# Reading a minibinder's interface with a YD repeat protein

The target is a Lactobacillales protein segment with two copies of the YD repeat, and the binder is a helical minibinder of 76 residues. Every structure and outcome here is computed rather than measured.

Target sequence: MKNDADNFVSEEVITQEGKTVVQKYEYDSLGQVTQMTVCDKNKKKELASYAYSYDLAGNKLTSTETINGKEQTTGFTYDDNNRLLSMKNDDQTIKYEYDKNGNRVKQSGTDEVLDYIYDTGNRLQ

Starting binder: SDLAELFRIASINMVEKQFPDDPELIRRFRRFADREFRGVEFDDEAERLVREIFNILLGGPGDPREALREFLERNP

The two are predicted to dock like this:
Amino acid sequence: MKNDADNFVSEEVITQEGKTVVQKYEYDSLGQVTQMTVCDKNKKKELASYAYSYDLAGNKLTSTETINGKEQTTGFTYDDNNRLLSMKNDDQTIKYEYDKNGNRVKQSGTDEVLDYIYDTGNRLQ
Amino acid sequence: SDLAELFRIASINMVEKQFPDDPELIRRFRRFADREFRGVEFDDEAERLVREIFNILLGGPGDPREALREFLERNP
């Protein structure tokens, strides 16, 4: 375990049924994961890459995910009690509300989310 | 496909490592992952599931154990 200027790195190699996956993690000085990659060792091919940033309370602020070459970035916001308030990417924004007891009342709302749901319903086969 | 199988292997390893004290959760997740990723093509639904799973396991807001249980409830 390191607390120096270098980020911590760990690596796991998993082999099952002739397939080998390498999972590599990078951490900040607080031990929070800042990057993770998943690679097919046999083909030397990156299958996924995840990069994260955090606020001072340890809440995830951004997530940049590349899976099979498709990149997506999501931003997160929090209320004064560090409860998740919204998630936003290019396609959608999802917002959450909480009652006085802290129970989440689910709430969704974007034009992109509504269009997807409507489009799927119109084209059911 | 090999891609779906590789993600199956990776996600199961992450759950086992993160929740070694919860064998029932591990068994539930393994059953889900075997169903959704073993022997299947890596399509848009598989990609969506992988994104959700890894966001839960890699430090999403809240309790990752509870978030994973909620995820499995939505994907029985």

The binder starts out lying across the target's strands. In helix 1, Leu6, Phe7 and Ile9 cover a patch that includes target Ile14, Val21 and Leu47. In helix 3, Phe54 and Leu58 rest on target Met36 and Tyr50, while Arg51 forms a salt bridge with target Glu65.

Each mutant is compared with the parent, the best design so far. Replaced residues always belong to the binder, and the partners they touch belong to the target.

## Glu5 to Asp, Glu45 to Arg, Asn55 to Phe

Problem. Glu5 rests on target Lys19 near the like-charged Glu17, Glu45 has no steady partner, and Asn55 hydrogen-bonds to Glu65. How do these replacements affect predicted binding?

Solution. Positively, and this mutant becomes the parent. Asp5 keeps Lys19 without crowding Glu17, Arg45 stays free, and Phe55 lies against Thr74, Phe76 and Met87. Reduced repulsion and extra nonpolar burial are both plausible causes.

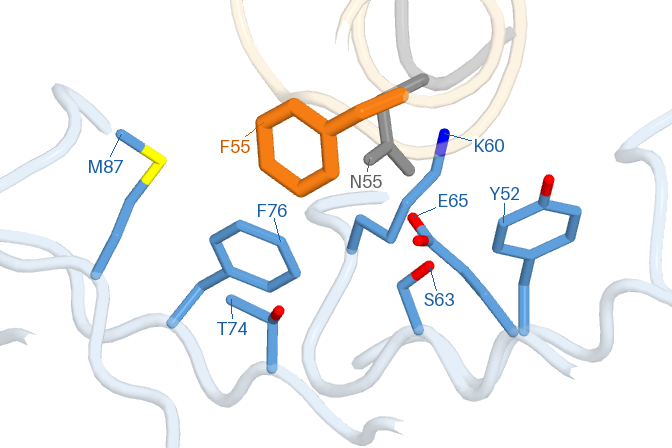
Asn55 to Phe near target Glu65, Thr74, Phe76 and Met87, with the old side chain gray, the new one orange and target residues blue. Dashes in these pictures mark polar contacts in a single prediction; the text follows the consensus of the predictions, so the two can differ.

## Leu6 to Thr, Phe42 to Tyr, Phe54 to Asn

Problem. Leu6 nestles among target Lys19, Val21, Asp40 and Leu47. Loop residue Phe42 meets Ile67, and Phe54 covers Met36, Val38 and Tyr50. Should this mutant bind more tightly or more loosely?

Solution. More loosely, by prediction. Thr6 keeps only Val21 and Leu47, Tyr42 grazes Ile67, and Asn54 retains only Tyr50. A new hydrogen bond there probably cannot repay the lost packing.

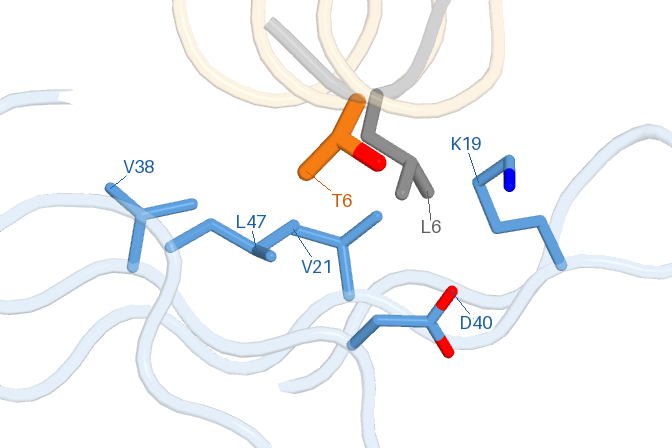
Leu6 to Thr beside target Lys19, Val21, Asp40 and Leu47.

## Arg8 to Asp, Ala10 to Gln

Problem. Arg8 pairs with target Glu17, and Ala10 skims Val21, Gln23 and Val38. If only improvements are worth making, does this mutant qualify?

Solution. It doesn't; predicted binding falls. Asp8 loses the salt bridge. Gln10 hydrogen-bonds to Gln23 and reaches Val38, but binder Asn13 and Phe54 lose those respective partners, suggesting that the larger side chain displaces its neighbors.

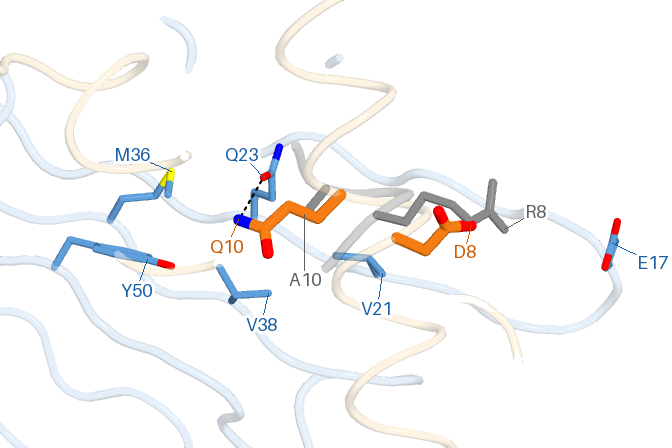
Ala10 to Gln and Arg8 to Asp, with target Glu17, Gln23 and Val38.

## Pro61 to Ala, Arg74 to Gln

Problem. Loop residue Pro61 touches target Phe76, Tyr78, Leu84 and Met87, while Arg74 in helix 4 reaches Tyr116 and Ile117. Will this mutant bind worse?

Solution. No, about equally in the model, so the parent stays. Neither new residue holds a steady contact, which suggests that these outlying interactions contribute little.

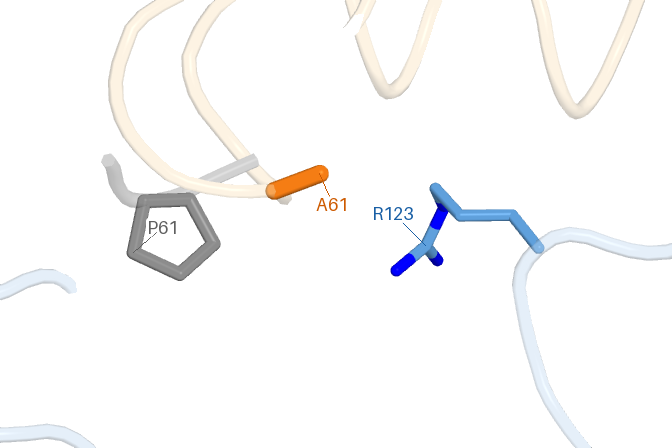
Pro61 to Ala with target Arg123, the old binder laid onto the new pose.

## Ile12 to Thr, Arg45 to Glu, Phe55 to Asn

Problem. Ile12 and Arg45 have no steady partners, while Phe55 covers target Thr74, Phe76 and Met87. Does predicted binding go up, down or stay flat?

Solution. Flat, and the parent stays. Thr12 and Glu45 are free, Asn55 regains Glu65, and binder Asp44 recovers a salt bridge with Lys70. Polar contacts may offset the lost ring, so Phe55 cannot simply be credited with the earlier gain.

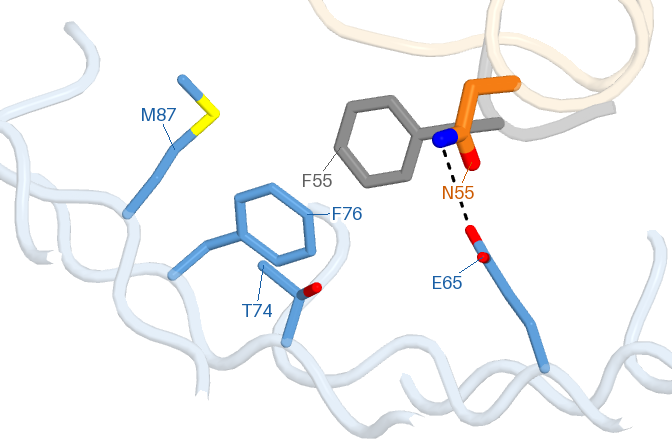
Phe55 to Asn among target Glu65, Thr74, Phe76 and Met87.

## Arg51 to Ala, Phe55 to Leu, Leu58 to Lys

Problem. In helix 3, Arg51 engages target Glu65, Ile67 and the Lys70 backbone. Phe55 covers the Phe76 patch, and Leu58 meets Met36 and Tyr52. What is the expected effect?

Solution. Binding is expected to diminish greatly. Ala51 hardly reaches Glu65, Leu55 keeps only Phe76, and Lys58 swaps its packing partners for Tyr25. Weakening so much of one helix at once probably explains the drop.

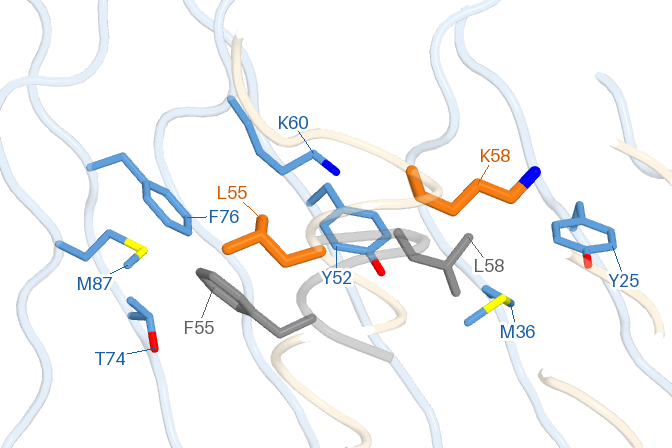
Leu58 to Lys and Phe55 to Leu, with target Tyr25, Met36, Tyr52 and Phe76.

## Glu47 to Tyr, Gly59 to Met, Gly60 to Glu

Problem. Glu47 pairs with target Lys70. At the end of helix 3, Gly59 brushes Tyr52, Lys60, Ser63 and Phe76, and Gly60 brushes Lys60. How is predicted binding affected?

Solution. It isn't, really, so the parent stays. Tyr47 leans on Ile67 and Lys70, Met59 reaches Tyr50, Ser63 and Phe76, and Glu60 finds no partner. Added packing may balance the lost salt bridge.

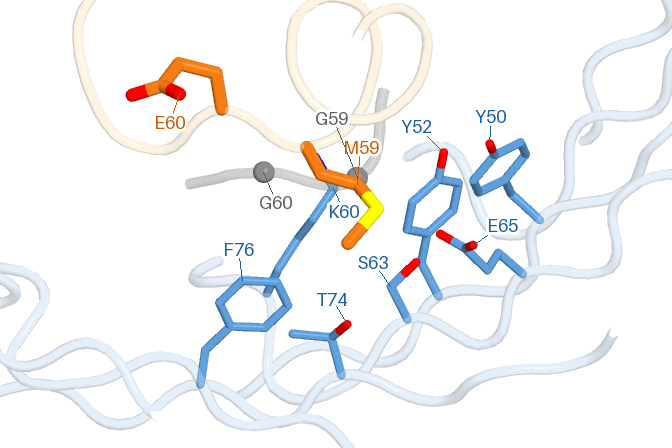
Gly59 to Met and Gly60 to Glu near target Tyr50, Lys60, Ser63 and Phe76.

## Ile9 to Glu, Phe54 to Tyr

Problem. Ile9 lies across target Ile14, Gln16, Lys19 and Val21, and Phe54 covers Met36, Val38 and Tyr50. Is binding tighter or looser?

Solution. Far looser, by prediction. Tyr54 keeps the same partners, whereas Glu9 retains only Gln16. A charge on this largely nonpolar patch is the likelier culprit, though the added hydroxyl may also cost something.

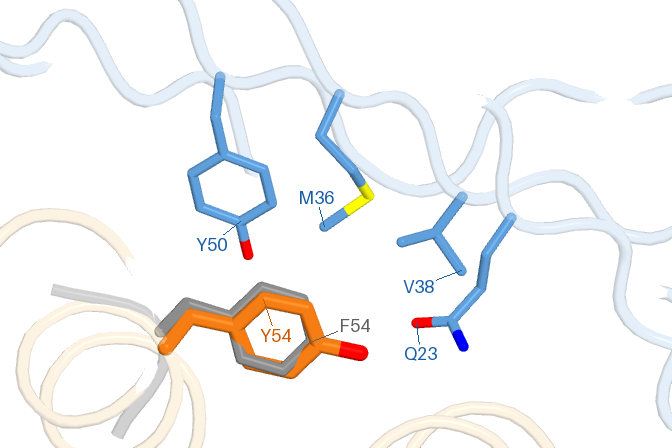
Phe54 to Tyr against target Met36, Val38 and Tyr50.

## Leu6 to Met, Arg51 to Ile

Problem. Leu6 sits between target Lys19, Val21, Asp40 and Leu47, while Arg51 bonds to Glu65 and the Lys70 backbone and leans on Ile67. Does this mutant qualify as an improvement?

Solution. It doesn't; computed binding goes down. Met6 preserves leucine's partners, but Ile51 keeps only Ile67. Losing the polar links at 51 seems the more probable cause.

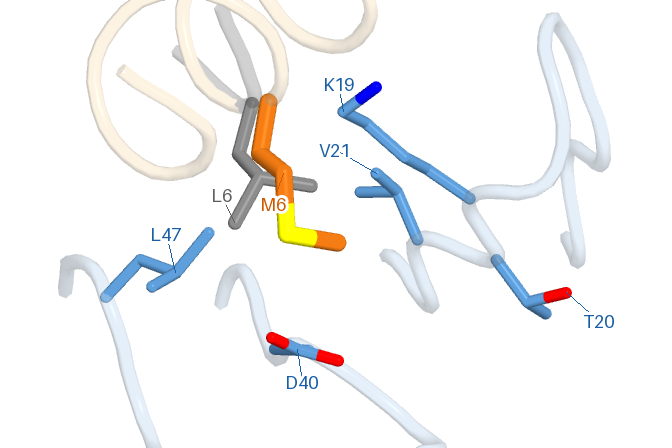
Leu6 to Met among target Lys19, Val21, Asp40 and Leu47.

## Leu6 to Arg, Asp44 to Tyr, Phe55 to Arg

Problem. Leu6 occupies the site by target Val21 and Leu47, Asp44 grazes Lys70, and Phe55 covers Thr74, Phe76 and Met87. Will this mutant bind worse?

Solution. Yes, far worse in the model. Arg6 loses Lys19 and forms no salt bridge with Asp40, and Tyr44 is free. Arg55 bonds to Glu65 and Gln72 instead of the nonpolar patch. Burying an unpaired charge at 6 may be especially costly.

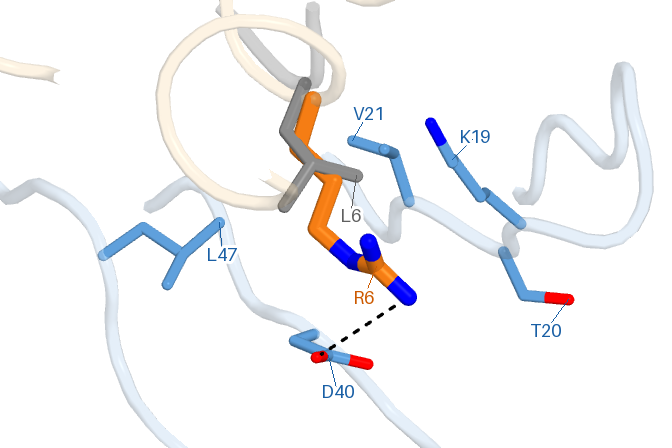
Leu6 to Arg beside target Lys19, Val21, Asp40 and Leu47.

## Leu6 to Ser, Phe54 to Met, Gly59 to Tyr

Problem. Leu6 presses on the target's Val21 site, Phe54 covers Met36, Val38 and Tyr50, and Gly59 lightly meets the surface around Lys60. Up, down or flat for predicted binding?

Solution. Down. Ser6 scarcely reaches its neighbors, and Met54 keeps only Tyr50. Tyr59 gains Tyr52, Lys60, Ser63 and Phe76, but packing at the edge apparently cannot offset the losses.

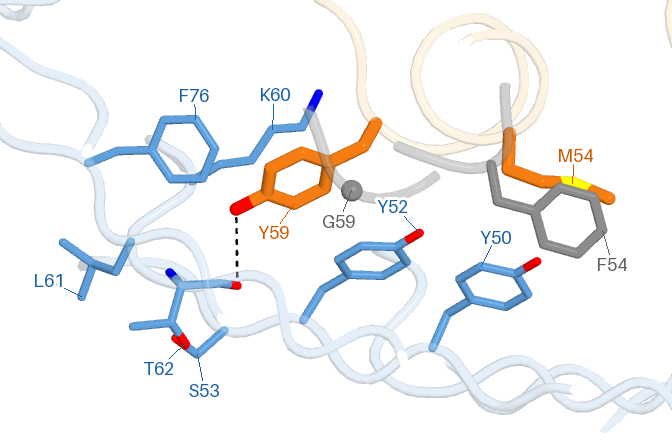
Gly59 to Tyr and Phe54 to Met, with target Tyr50, Tyr52, Lys60 and Phe76.

## Arg51 to Glu, Phe54 to Leu

Problem. Arg51 pairs with target Glu65 and touches Ile67 and the Lys70 backbone, while Phe54 rests on Met36, Val38 and Tyr50. What effect is expected?

Solution. Binding is expected to improve, and this mutant becomes the parent. Glu51 keeps Ile67 and forms a salt bridge with Lys70, while Leu54 spans Tyr50 and Ile67. Binder Leu58 gains a backbone hydrogen bond with Tyr52, so helix 3 may seat better. Neither replacement is tested alone.

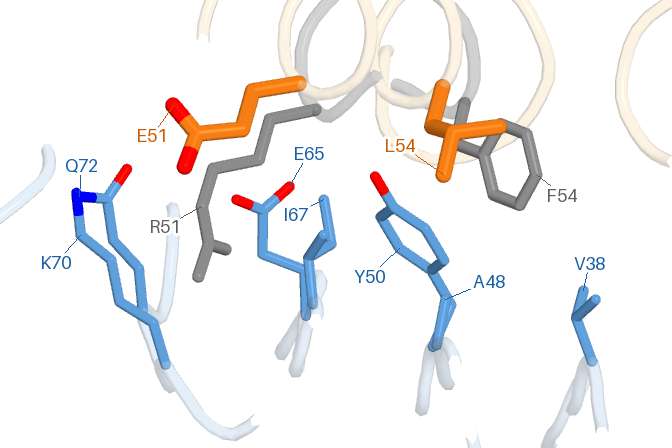
Arg51 to Glu and Phe54 to Leu near target Tyr50, Glu65, Ile67 and Lys70.

## Glu52 to Gln, Gly59 to Gln

Problem. Glu52 has no steady partner, and the Gly59 backbone now hydrogen-bonds to target Ser63. How is predicted binding affected?

Solution. Very negatively. Gln52 stays free, while Gln59 presses on Tyr50 and Ser63 without that bond. Binder Gly60 loses its link to Lys60, and binder Glu51 nears the like-charged Glu65. The helix end seems disturbed, though size alone is a poor explanation, since methionine was tolerated in an earlier parent.

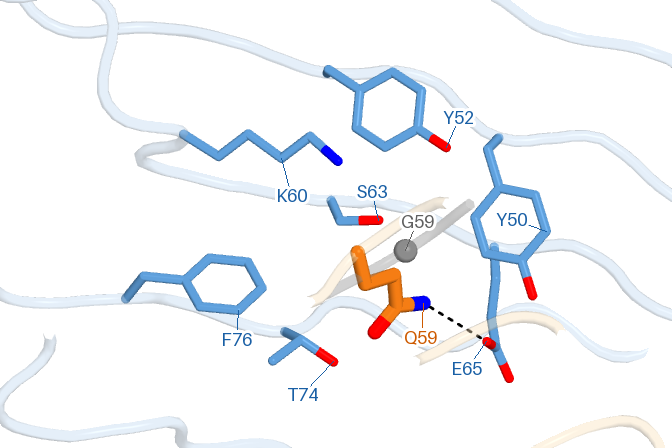
Gly59 to Gln near target Tyr50, Lys60 and Ser63.

## Asp5 to Trp, Leu54 to Val

Problem. Asp5 touches target Lys19 close to Glu17, and Leu54 spans Tyr50 and Ile67. Does this mutant bind more tightly or more loosely?

Solution. Much more loosely, by prediction. Trp5 still meets Lys19, Val54 loses Ile67, and the whole binder shifts. Valine's shorter reach and poorer fit in helices may matter, as may tryptophan's bulk.

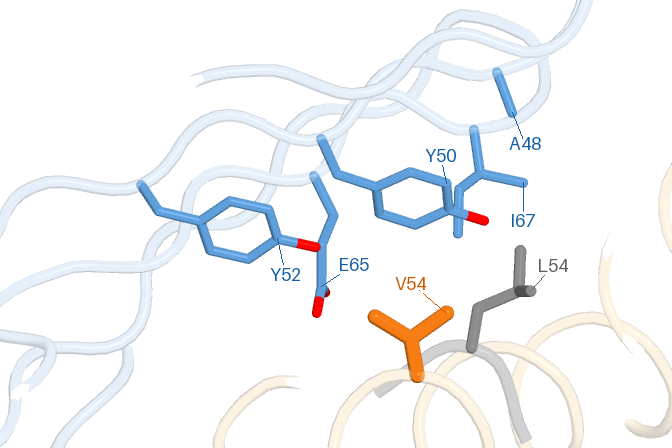
Leu54 to Val beside target Tyr50 and Ile67.

## Arg8 to Leu, Leu58 to Glu

Problem. Arg8 pairs with target Glu17. Leu58 lies on Met36 and Tyr50, with backbone bonds to Tyr52 and Lys60. Does this mutant earn a place as an improvement?

Solution. It doesn't; predicted binding is flat. Leu8 is free, while Glu58 preserves leucine's contacts and hydrogen-bonds to Tyr25. That partner may make the charge tolerable, and the Arg8 bridge looks dispensable here.

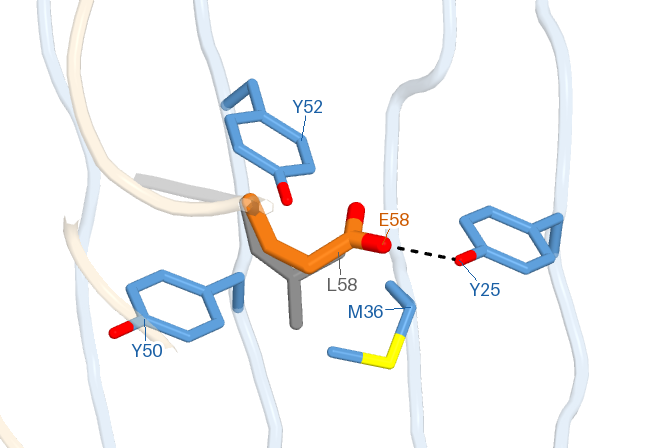
Leu58 to Glu among target Tyr25, Met36, Tyr50 and Tyr52.

## Met14 to Leu, Gly60 to Ala, Glu66 to Lys

Problem. Met14 touches target Gln23, the Gly60 backbone bonds to Lys60, and Glu66 in helix 4 has no steady partner. Will this mutant bind worse?

Solution. No, better in the model, and it becomes the parent. Leu14 and Ala60 keep the same contacts, Lys66 stays free, and the binder's Gly59 backbone switches from Ser63 to Lys60. These small changes leave the gain largely unexplained.

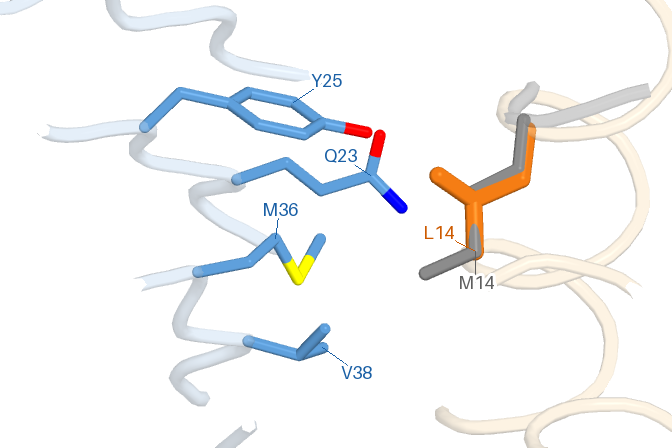
Met14 to Leu near target Gln23, Tyr25 and Met36.

## Leu3 to Met, Phe7 to Gln, Arg74 to Lys

Problem. Leu3 touches target Asn68, Phe7 spans Leu47 and Ile67, and Arg74 rests on Tyr118. Is predicted binding up, down or flat?

Solution. Sharply down. Met3 moves to Leu47, Lys74 loses contact, and Gln7 trades its packing for a hydrogen bond to the Leu47 backbone. Losing the ring probably matters most, since Arg74 was replaced earlier at no evident cost.

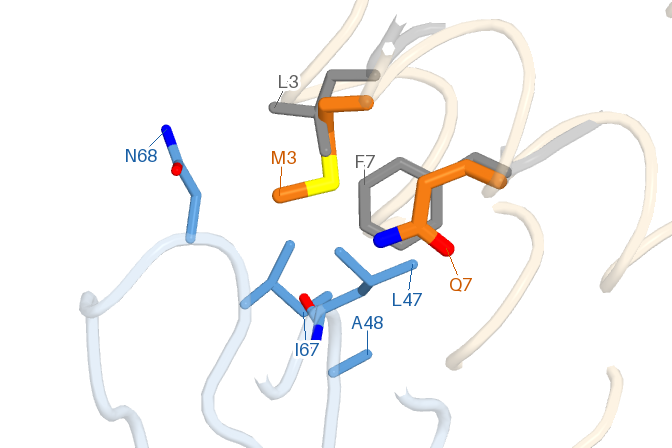
Phe7 to Gln and Leu3 to Met, with target Leu47, Ile67 and Asn68.

## Ala10 to Met, Leu14 to Met, Arg74 to Met

Problem. Ala10 bonds through its backbone to target Gln23, Leu14 touches the same residue, and Arg74 meets Tyr118. What is the expected effect?

Solution. Binding is expected to diminish. Met10 reaches Gln23, Met36 and Val38, Met14 keeps Gln23, and Met74 moves to Val105 and Gln107. The binder shifts, pulling its Asp2 and Asp5 off Lys19. As with glutamine, bulk at 10 may unseat helix 1.

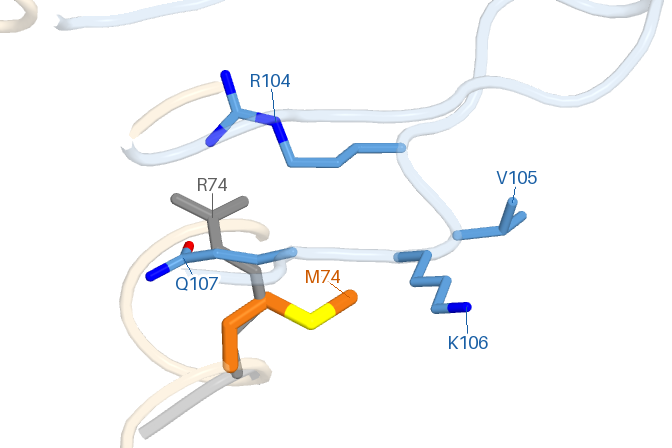
Arg74 to Met near target Val105 and Gln107, the old binder laid onto the new pose.

## Leu6 to Arg, Ala60 to Gln, Glu70 to Lys

Problem. Leu6 fits among target Lys19, Val21, Asp40 and Leu47, the Ala60 backbone bonds to Lys60, and Glu70 has no steady partner. How is predicted binding affected?

Solution. Very negatively. Arg6 bonds to the Thr20 backbone but again forms no salt bridge, and the binder's new Lys70 is free. Gln60 and binder Gly59 both lose their bonds to Lys60. A buried charge and a loosened loop could each contribute.

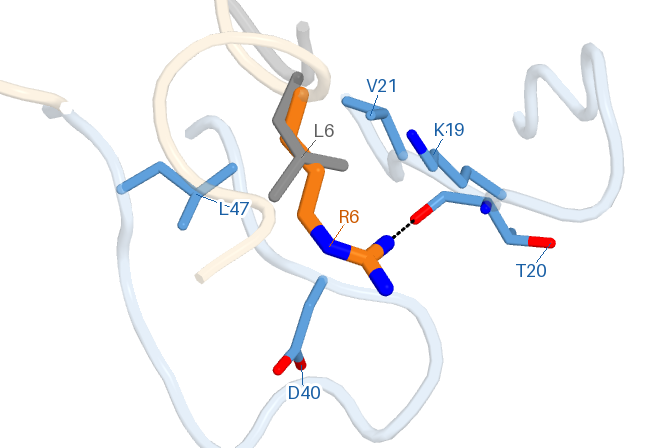
Leu6 to Arg with target Lys19, Thr20, Val21, Asp40 and Leu47.

## The best design

The best design carries Glu5 to Asp, Met14 to Leu, Glu45 to Arg, Arg51 to Glu, Phe54 to Leu, Asn55 to Phe, Gly60 to Ala and Glu66 to Lys. It is predicted to bind far better than the start, with a confidently modelled interface.

Final binder: SDLADLFRIASINLVEKQFPDDPELIRRFRRFADREFRGVEFDDRAERLVEEILFILLGAPGDPRKALREFLERNP

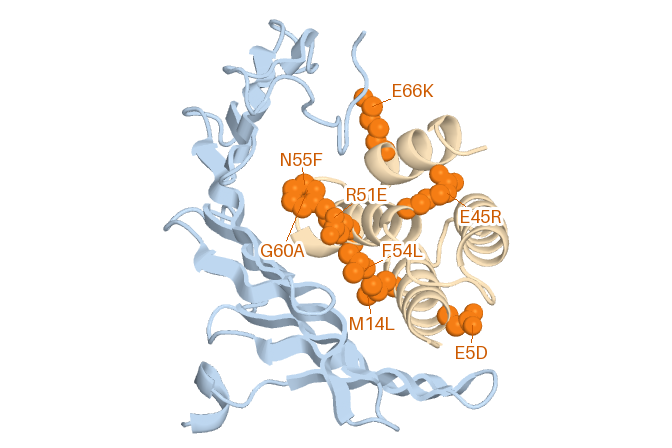
The final complex, with the target pale blue, the binder pale orange and side chains that differ from the start as orange spheres.

## What this target wants

Because replacements come in groups, these preferences are inferences. On helix 1, the predictions favor nonpolar Leu6, Phe7 and Ile9 over target Ile14, Val21, Leu47 and Ile67, with a small residue at binder position 10. On helix 3, they favor Glu51 paired with target Lys70, together with Leu54 spanning target Tyr50 and Ile67.

Binder position 55 accommodates phenylalanine on the target's Phe76 patch or asparagine bonded to Glu65, and 58 accommodates leucine or a hydrogen-bonded glutamate. Small residues at 59 and 60 suit the backbone bonds to target Lys60. The contacts of binder Arg8, Pro61 and Arg74 seem less important.

The predictions disfavor polar or charged side chains at binder positions 6, 7 and 9, bulk at 10, loss of the salt bridge at 51, and glutamine at 59 or 60. Extra contacts at the edge do not appear to repay lost packing in the middle.